# Mutating a minibinder against a Hymenobacter lipocalin-like protein

The starting design was a helical minibinder of 65 residues, set against a lipocalin-like domain-containing protein from Hymenobacter. All structures and binding effects described here were predicted by computation, not measured in a laboratory.

Target sequence: MKVLSYASLVLAATLFSACAKQDVAPEQASVVGSWQWQSSFCGWGGASSPATTGTSRQLLIGADGQAKMLENGVLRYTTPYVLSRHTSRLKNQEADFITFTAQQREYMVELNLQTRTLSLADDAYDGCSETYASANL

Starting binder: SYEEQIEEIRELIKENAKDEDQKEDLELMVKNFENWLKQNPGISEEDVQLFLRAARQYVERILSQ

Backbone model:
């Protein structure tokens, strides 16, 4: 009887699957997640929020390299994104950037783990920034 | 009060601006923001605090070199 051979093969397959499952949690500094828009602020002194605009926005940044923007629960766009690090024109120092490639739009990106907030800011004087809170945790 | 928090932002600008042009631009922004708050007294205290935090973050981003 070759029943022991099957049991060995099944055991090996389950061990292989268990190793694959241990592989990855995204690093906590990662921008991947669900982000709820809290406010926007612009360098000329204007501000807005869901309460002042009657609009809610949710930015979903996926580990699959896709980002989605929902406005009032309705999908506005889906775009690939790329993370990069290069010199900021505004700061004249290296900074982290996110580029939404289908939108052809790049932002300086900051993640604050203590407040669990994500900021996307124009790399320009008199530009705007958007602040998001983690929607999941 | 938000007036005290705005004065904290003004002191941050005064102490850390890299040159006079940056200082003047940031001071004008803060003045515009303060005037906007005064013209909109119906904004909830919760939103005022969100906007103050965002304003401070904007200033700190510009001031960081």
């Amino acid at each position: 009887m070759k029943v022991l051979s099957y049991a060995s093969l099944v055991l090996a397959a389950t061990l292989f699957s268990a190793c694959a499952k241990q592989d990855v949690a995204p690093e906590q500094a990662s921008v991947v997640g669900s982000w709820q828009w809290q406010s926007s602020f612009c360098g000329w002194g204007g501000a807005s929020s869901p309460a002042t605009t009657g609009t809610s926005r949710q930015l979903l940044i996926g580990a699959d390299g896709q980002a989605k923007m929902l406005e009032n629960g309705v999908l506005r766009y889906t775009t690939p994104y790329v993370l990069s690090r290069h010199t900021s024109r505004l700061k004249n120092q290296e900074a982290d950037f996110i580029t939404f490639t289908a939108q052809q739009r790049e932002y300086m990106v900051e993640l604050n783990l203590q407040t669990r907030t994500l900021s996307l800011a124009d790399d320009a004087y008199d530009g705007c920034s958007e602040t998001y809170a983690s929607a999941n945790l | 009060s938000y007036e005290e928090q705005i004065e904290e932002i003004r002191e941050l600008i005064k102490e850390n601006a890299k040159d006079e042009d940056q200082k003047e631009d940031l001071e004008l922004m803060v003045k515009n923001f303060e005037n906007w708050l005064k013209q909109n007294p119906g904004i909830s205290e919760e939103d005022v605090q969100l906007f103050l935090r965002a304003a401070r973050q904007y200033v700190e981003r510009i001031l960081s070199q």

The binder presented its second and third helices to the target. Its Met29, Phe33, Ala54, Ala55 and Tyr58 surrounded target Phe41, on a strand, while Trp36, Asp47 and Phe51 covered the target's Ala47 to Thr52 stretch. Farther along, binder Arg61 paired with target Glu110, and binder Asp25 and Ile62 lay against target Tyr125, in a loop.

Each round mutated the best design so far, the incumbent, and was judged against it. Mutations always refer to the binder.

## Round 1: Leu50His/Ala54His/Gln65Tyr

In the third helix, Leu50 grazed target Gln38 and Ser39, and Ala54 rested on target Phe41; the terminal Gln65 brushed target Lys91. Together the mutations were predicted to be harmful, and no reliable binding arrangement emerged. Histidine may have been too bulky at 54, though the changes could not be separated.

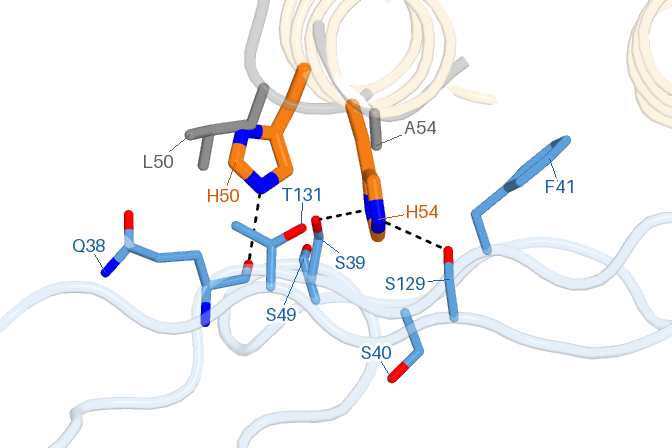
Ala54His and Leu50His near target Gln38, Ser39 and Phe41, with old side chains gray, new ones orange and target residues blue. In every panel, a dashed line is a polar contact in that particular model; the text goes by what most predictions agree on, which may be fewer bonds.

## Round 2: Phe33Thr/Ala55Leu/Tyr58Leu

All three original residues touched target Phe41, and Tyr58 also met target Gly43. The variant was expected to be a weaker binder. Its placement was uncertain, but removing two rings while enlarging an alanine plausibly spoiled the fit around Phe41.

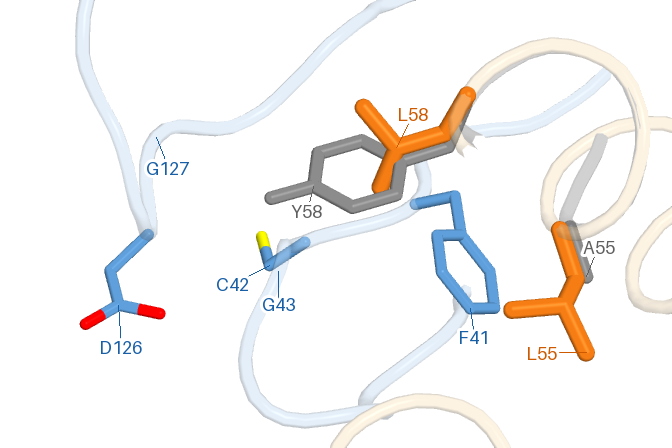
Tyr58Leu and Ala55Leu, overlaid on the earlier pose, beside target Phe41 and Gly43.

## Round 3: Asp25Glu/Ala54Gly/Arg61Lys

Asp25 lay against target Tyr125 and Ala54 against Phe41, while Arg61 touched target Met108 and Ala121 and formed a salt bridge with Glu110. Although conservative, the set was predicted to be harmful and could not be placed with confidence. Glycine tends to destabilize helices and lysine offers fewer hydrogen bonds than arginine, so either may have contributed.

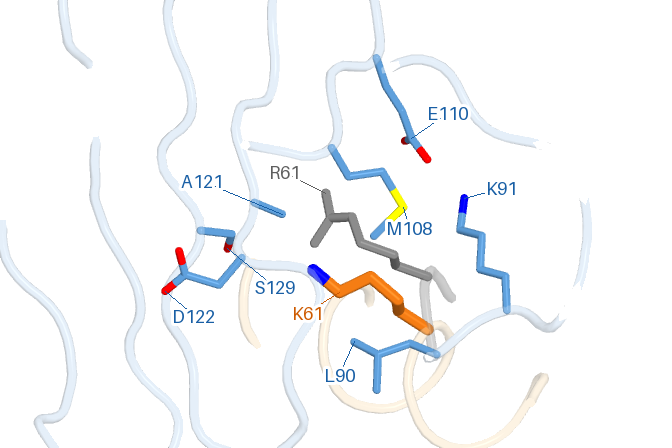
Arg61Lys near target Met108, Glu110 and Ala121.

## Round 4: Gln22Glu/Phe33Met/Asp47Gln

Gln22 skimmed target Tyr125, Phe33 sat on target Phe41, and Asp47 hydrogen-bonded to target Ser49. Weaker binding was expected of this combination. With no dependable model of the complex, the loss of the ring or of the aspartate's bond remained only a possible cause.

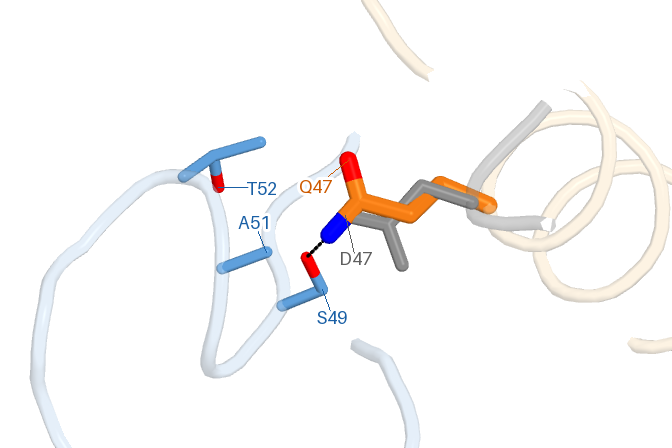
Asp47Gln beside target Ser49, Ala51 and Thr52.

## Round 5: Gln22Met

Gln22, in the second helix, made only glancing contact with target Tyr125. Replacing it was predicted to be very helpful, and the variant became the incumbent.

Met22 itself had no consistent contact with the target. Elsewhere, binder Asp25 gained a hydrogen bond to Tyr125 and Tyr58 one to the backbone of target Asp126, while Arg61 lost its salt bridge. These shifts did not clearly explain so large a gain; methionine, which favors helices, may have acted through the binder's own structure.

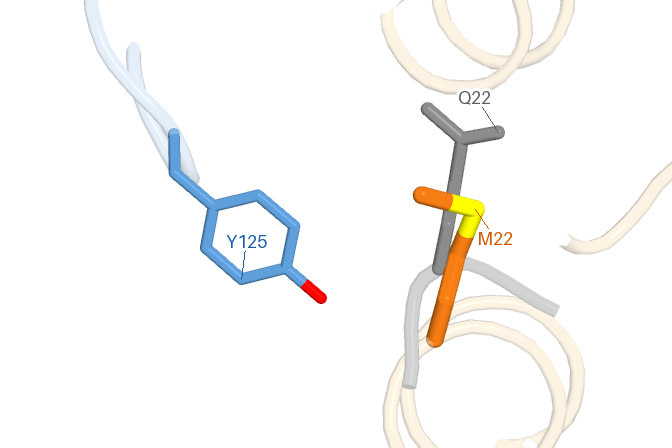
Gln22Met near target Tyr125.

## Round 6: Trp36Tyr

Trp36, in the second helix, leaned on target Ala47. The tyrosine variant was expected to be a stronger binder and took over as incumbent. Tyr36 hydrogen-bonded to the backbone of Ala47, suggesting that a ring tipped with a hydroxyl suited this exposed piece of strand.

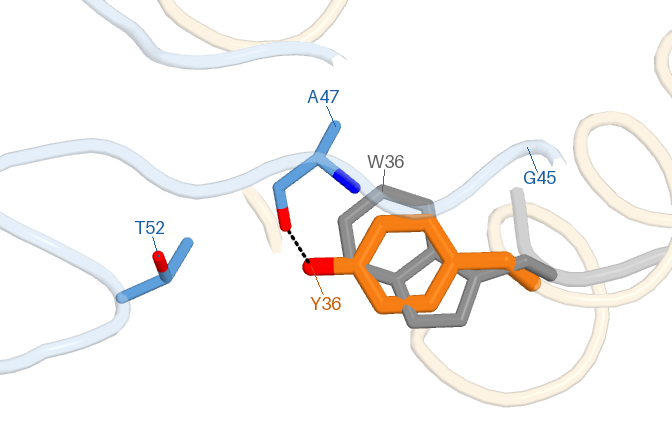
Trp36Tyr beside target Gly45, Ala47 and Thr52.

## Round 7: Asn32Phe/Tyr36Trp/Tyr58Lys

In the incumbent, Asn32 and Tyr36 hydrogen-bonded to the backbones of target Trp44 and Ala47, respectively, and Tyr58 covered target Phe41 and Gly43. The three mutations were predicted to be harmful overall.

Phe32 and Trp36 traded those bonds for packing. Lys58 still touched Phe41 and reached the backbones of target Tyr125 and Gly127, and new hydrogen bonds appeared near the binder's C-terminus. However, binder Met29 lost contact with target Phe41 and Gly45, and Phe33 with Gly45. The added bonds apparently could not make up for these losses.

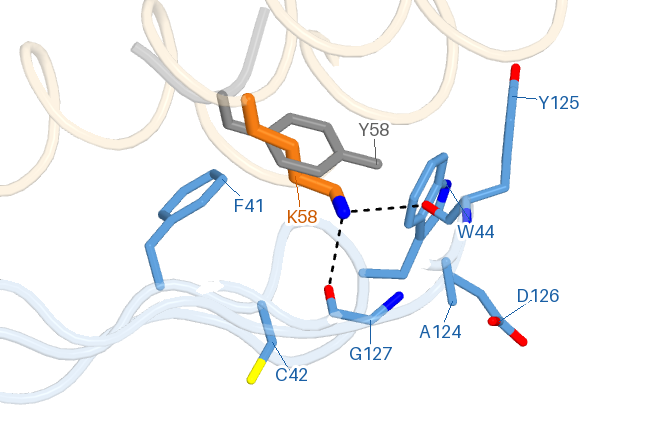
Tyr58Lys among target Phe41, Tyr125 and Gly127.

## Round 8: Leu26Gly/Tyr58Ser/Ser64Asp

Leu26 had no regular target partner, Tyr58 lay over target Phe41 and Gly43, and Ser64 just reached target Lys91 and Gln93. This variant was expected to be a much weaker binder, and its position on the target was unresolved. Serine probably left a gap beside Phe41, and glycine may have loosened the second helix.

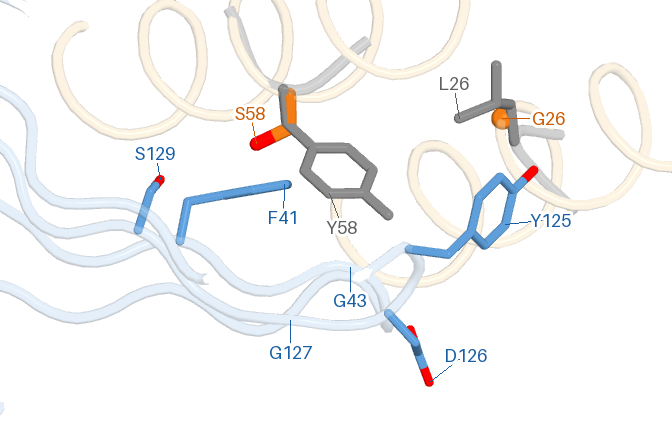
Tyr58Ser and Leu26Gly, overlaid on the earlier pose, with target Phe41, Gly43 and Tyr125.

## Round 9: Leu26Asn/Asn32Val/Ala54Ile

Leu26 lay outside the interface, Asn32 bonded to the backbone of target Trp44, and Ala54 met target Phe41. The prediction was that these changes were very harmful, with no convincing complex. Valine cannot make asparagine's side-chain bond, and isoleucine may have crowded Phe41. Every replacement of Ala54 had fared poorly, though always alongside other mutations.

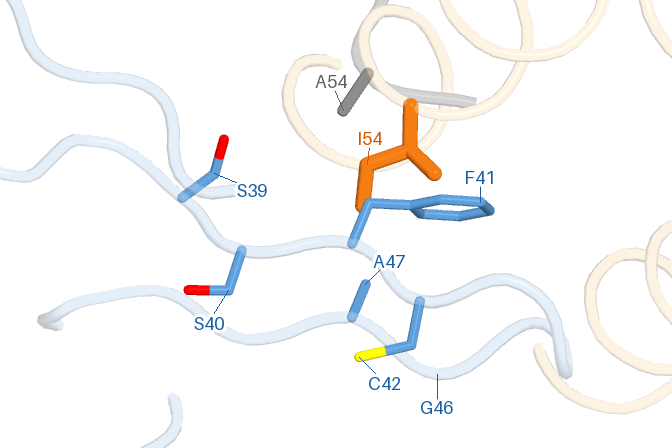
Ala54Ile, overlaid on the earlier pose, against target Ser39 and Phe41.

## Round 10: Arg61His

In the incumbent's model, Arg61 touched target Leu90 and again formed the salt bridge with Glu110. This single mutation was predicted to be very harmful. His61 made only faint contact with Glu110. Shorter and mostly uncharged at neutral pH, histidine was probably unable to replace arginine's reach and charge.

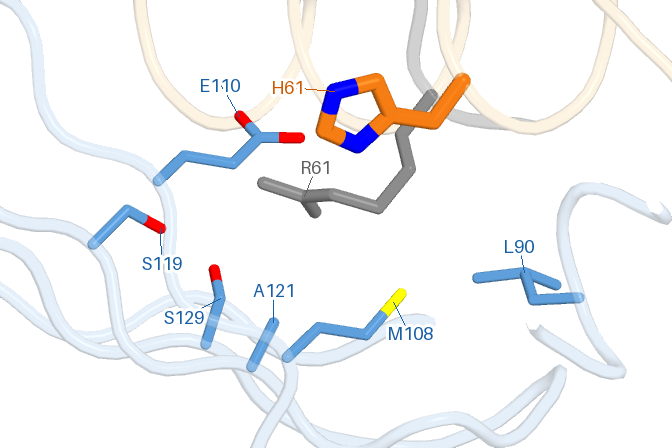
Arg61His near target Leu90, Met108 and Glu110.

## Round 11: Phe33Met

Phe33, in the second helix, lay against target Phe41 and Gly45. With methionine as the only change, the design was expected to be a far weaker binder. No trustworthy pose was found, but the result suggested that a flexible hydrophobic chain could not stand in for a flat ring.

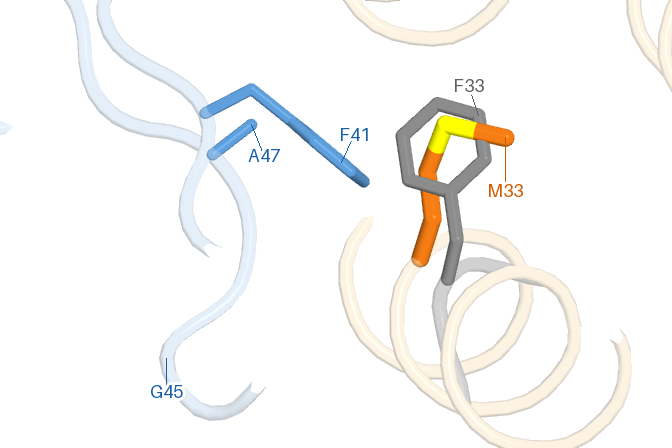
Phe33Met beside target Phe41, Gly45 and Ala47.

## Round 12: Asp25Arg/Arg56Leu/Tyr58His

Asp25 rested on target Tyr125, Arg56 had no lasting target contact, and Tyr58 covered target Phe41 and Gly43. The combination was predicted to be helpful, and all three mutations passed into the new incumbent.

Arg25 stayed against Tyr125, and Leu56 remained out of contact. His58 kept the packing of Tyr58 and hydrogen-bonded to the backbone of Tyr125. Binder Arg61 also settled against target Glu110, while Ser64 bonded through its backbone to target Gln93, and Gln65 to the backbone of target Leu90. A compact polar ring may have suited position 58, but no mutation could be credited individually.

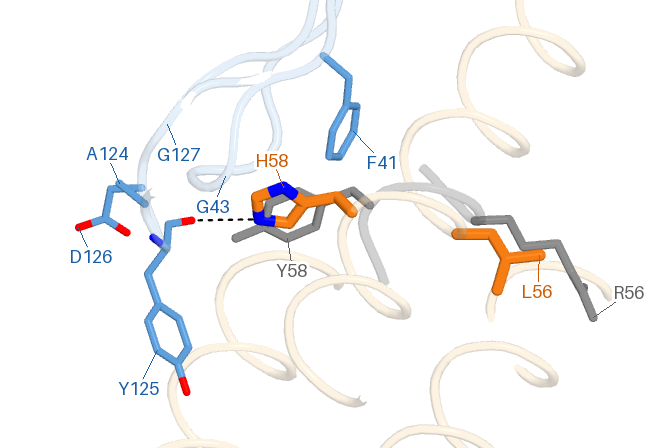
Tyr58His and Arg56Leu, with target Phe41, Gly43 and Tyr125.

## Round 13: Phe33Met

The same substitution was made in the new incumbent, where Phe33 still met target Phe41 and Gly45. Once more it was predicted to be very harmful. Met33 retained Phe41 but not Gly45, and binder Met29 lost target Trp44 and Gly45, despite a new bond from Arg61 to target Ser119. The ring thus seemed to support its neighbor's packing as well as its own.

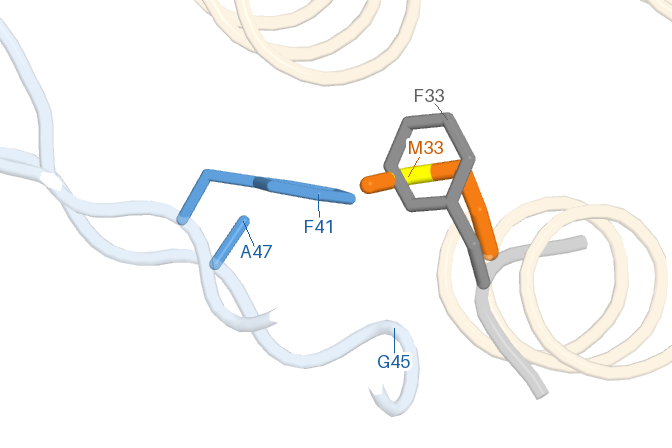
Phe33Met with target Phe41, Gly45 and Ala47.

## Round 14: Ile62Trp

Ile62, late in the third helix, touched target Leu90 and Tyr125. The tryptophan variant was expected to be a weaker binder. Trp62 kept both partners and bonded to the Tyr125 backbone, but binder Arg25 lost Tyr125 and Met29 lost target Trp44. The larger ring may have nudged the second helix away from the target.

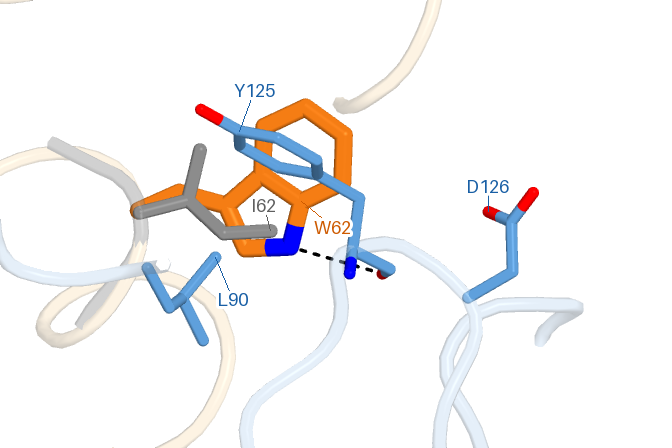
Ile62Trp beside target Leu90, Tyr125 and Asp126.

## Round 15: Lys14Arg/Leu28Lys/Ile43Leu

Lys14 and Leu28, in the first and second helices, had no stable target contacts, and Ile43, in a loop, brushed target Thr52. These peripheral mutations were predicted to be harmful. The contacts were essentially unchanged and offered no explanation.

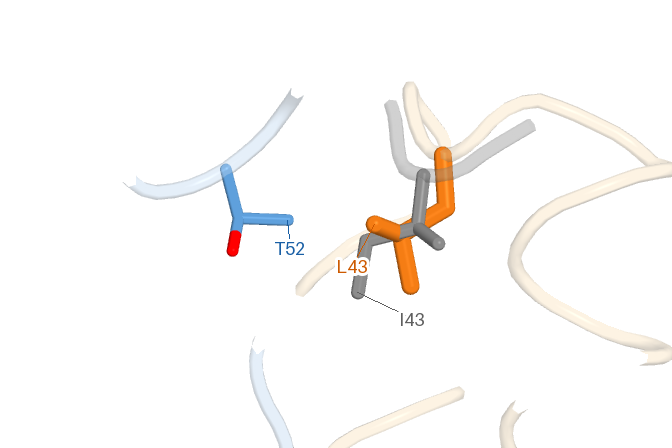
Ile43Leu near target Thr52.

## Round 16: Phe51Leu

Phe51, in the third helix, spread across target Ser39, Ala47, Ser48, Ser49 and Thr52. Leucine was expected to make a much weaker binder, and the variant found no well-defined position. This patch of small residues probably needed a broad ring to cover it.

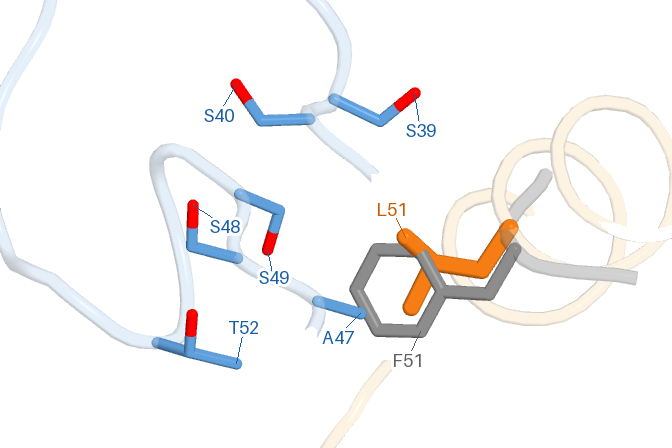
Phe51Leu over target Ser39, Ala47, Ser48, Ser49 and Thr52.

## The final design

The best design was the incumbent from round 12, carrying Gln22Met/Asp25Arg/Trp36Tyr/Arg56Leu/Tyr58His. It was expected to be a far stronger binder than the start, and its interface was modelled with confidence.

Final binder: SYEEQIEEIRELIKENAKDEDMKERLELMVKNFENYLKQNPGISEEDVQLFLRAALQHVERILSQ

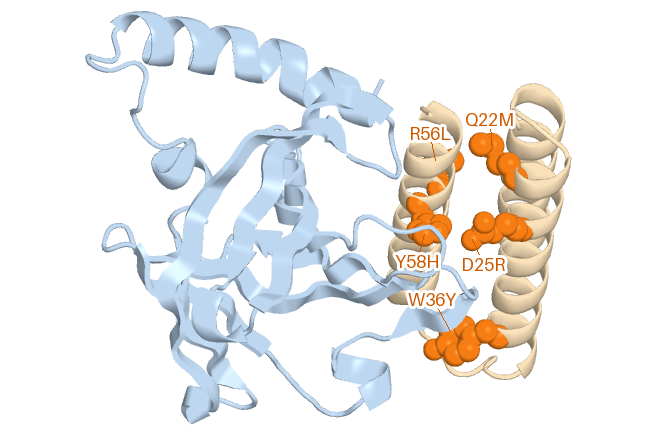
The final complex, with the target pale blue, the binder pale orange and side chains that differ from the start as orange spheres.

## What this target wants from a binder

The predictions favored flat rings on the target's Ser39 to Thr52 region: binder Phe33 against Phe41 and Gly45, supported by Met29, and binder Phe51 over the neighboring small residues. Target Phe41 also appeared to suit alanines at binder positions 54 and 55 and a ring at 58, although these were only varied in combinations.

Around this core, the models favored polar groups that reach the target's backbone, notably Tyr36 at Ala47 and, less certainly, Asn32 at Trp44 and His58 at Tyr125. They preferred a long, positive arginine at 61 facing target Glu110, a moderately sized isoleucine at 62, and methionine over glutamine at 22 despite its lack of steady contact.

The changes to avoid, by these predictions, were non-aromatic residues at 33 or 51, histidine at 61, and added bulk that gained a local bond at the cost of packing elsewhere.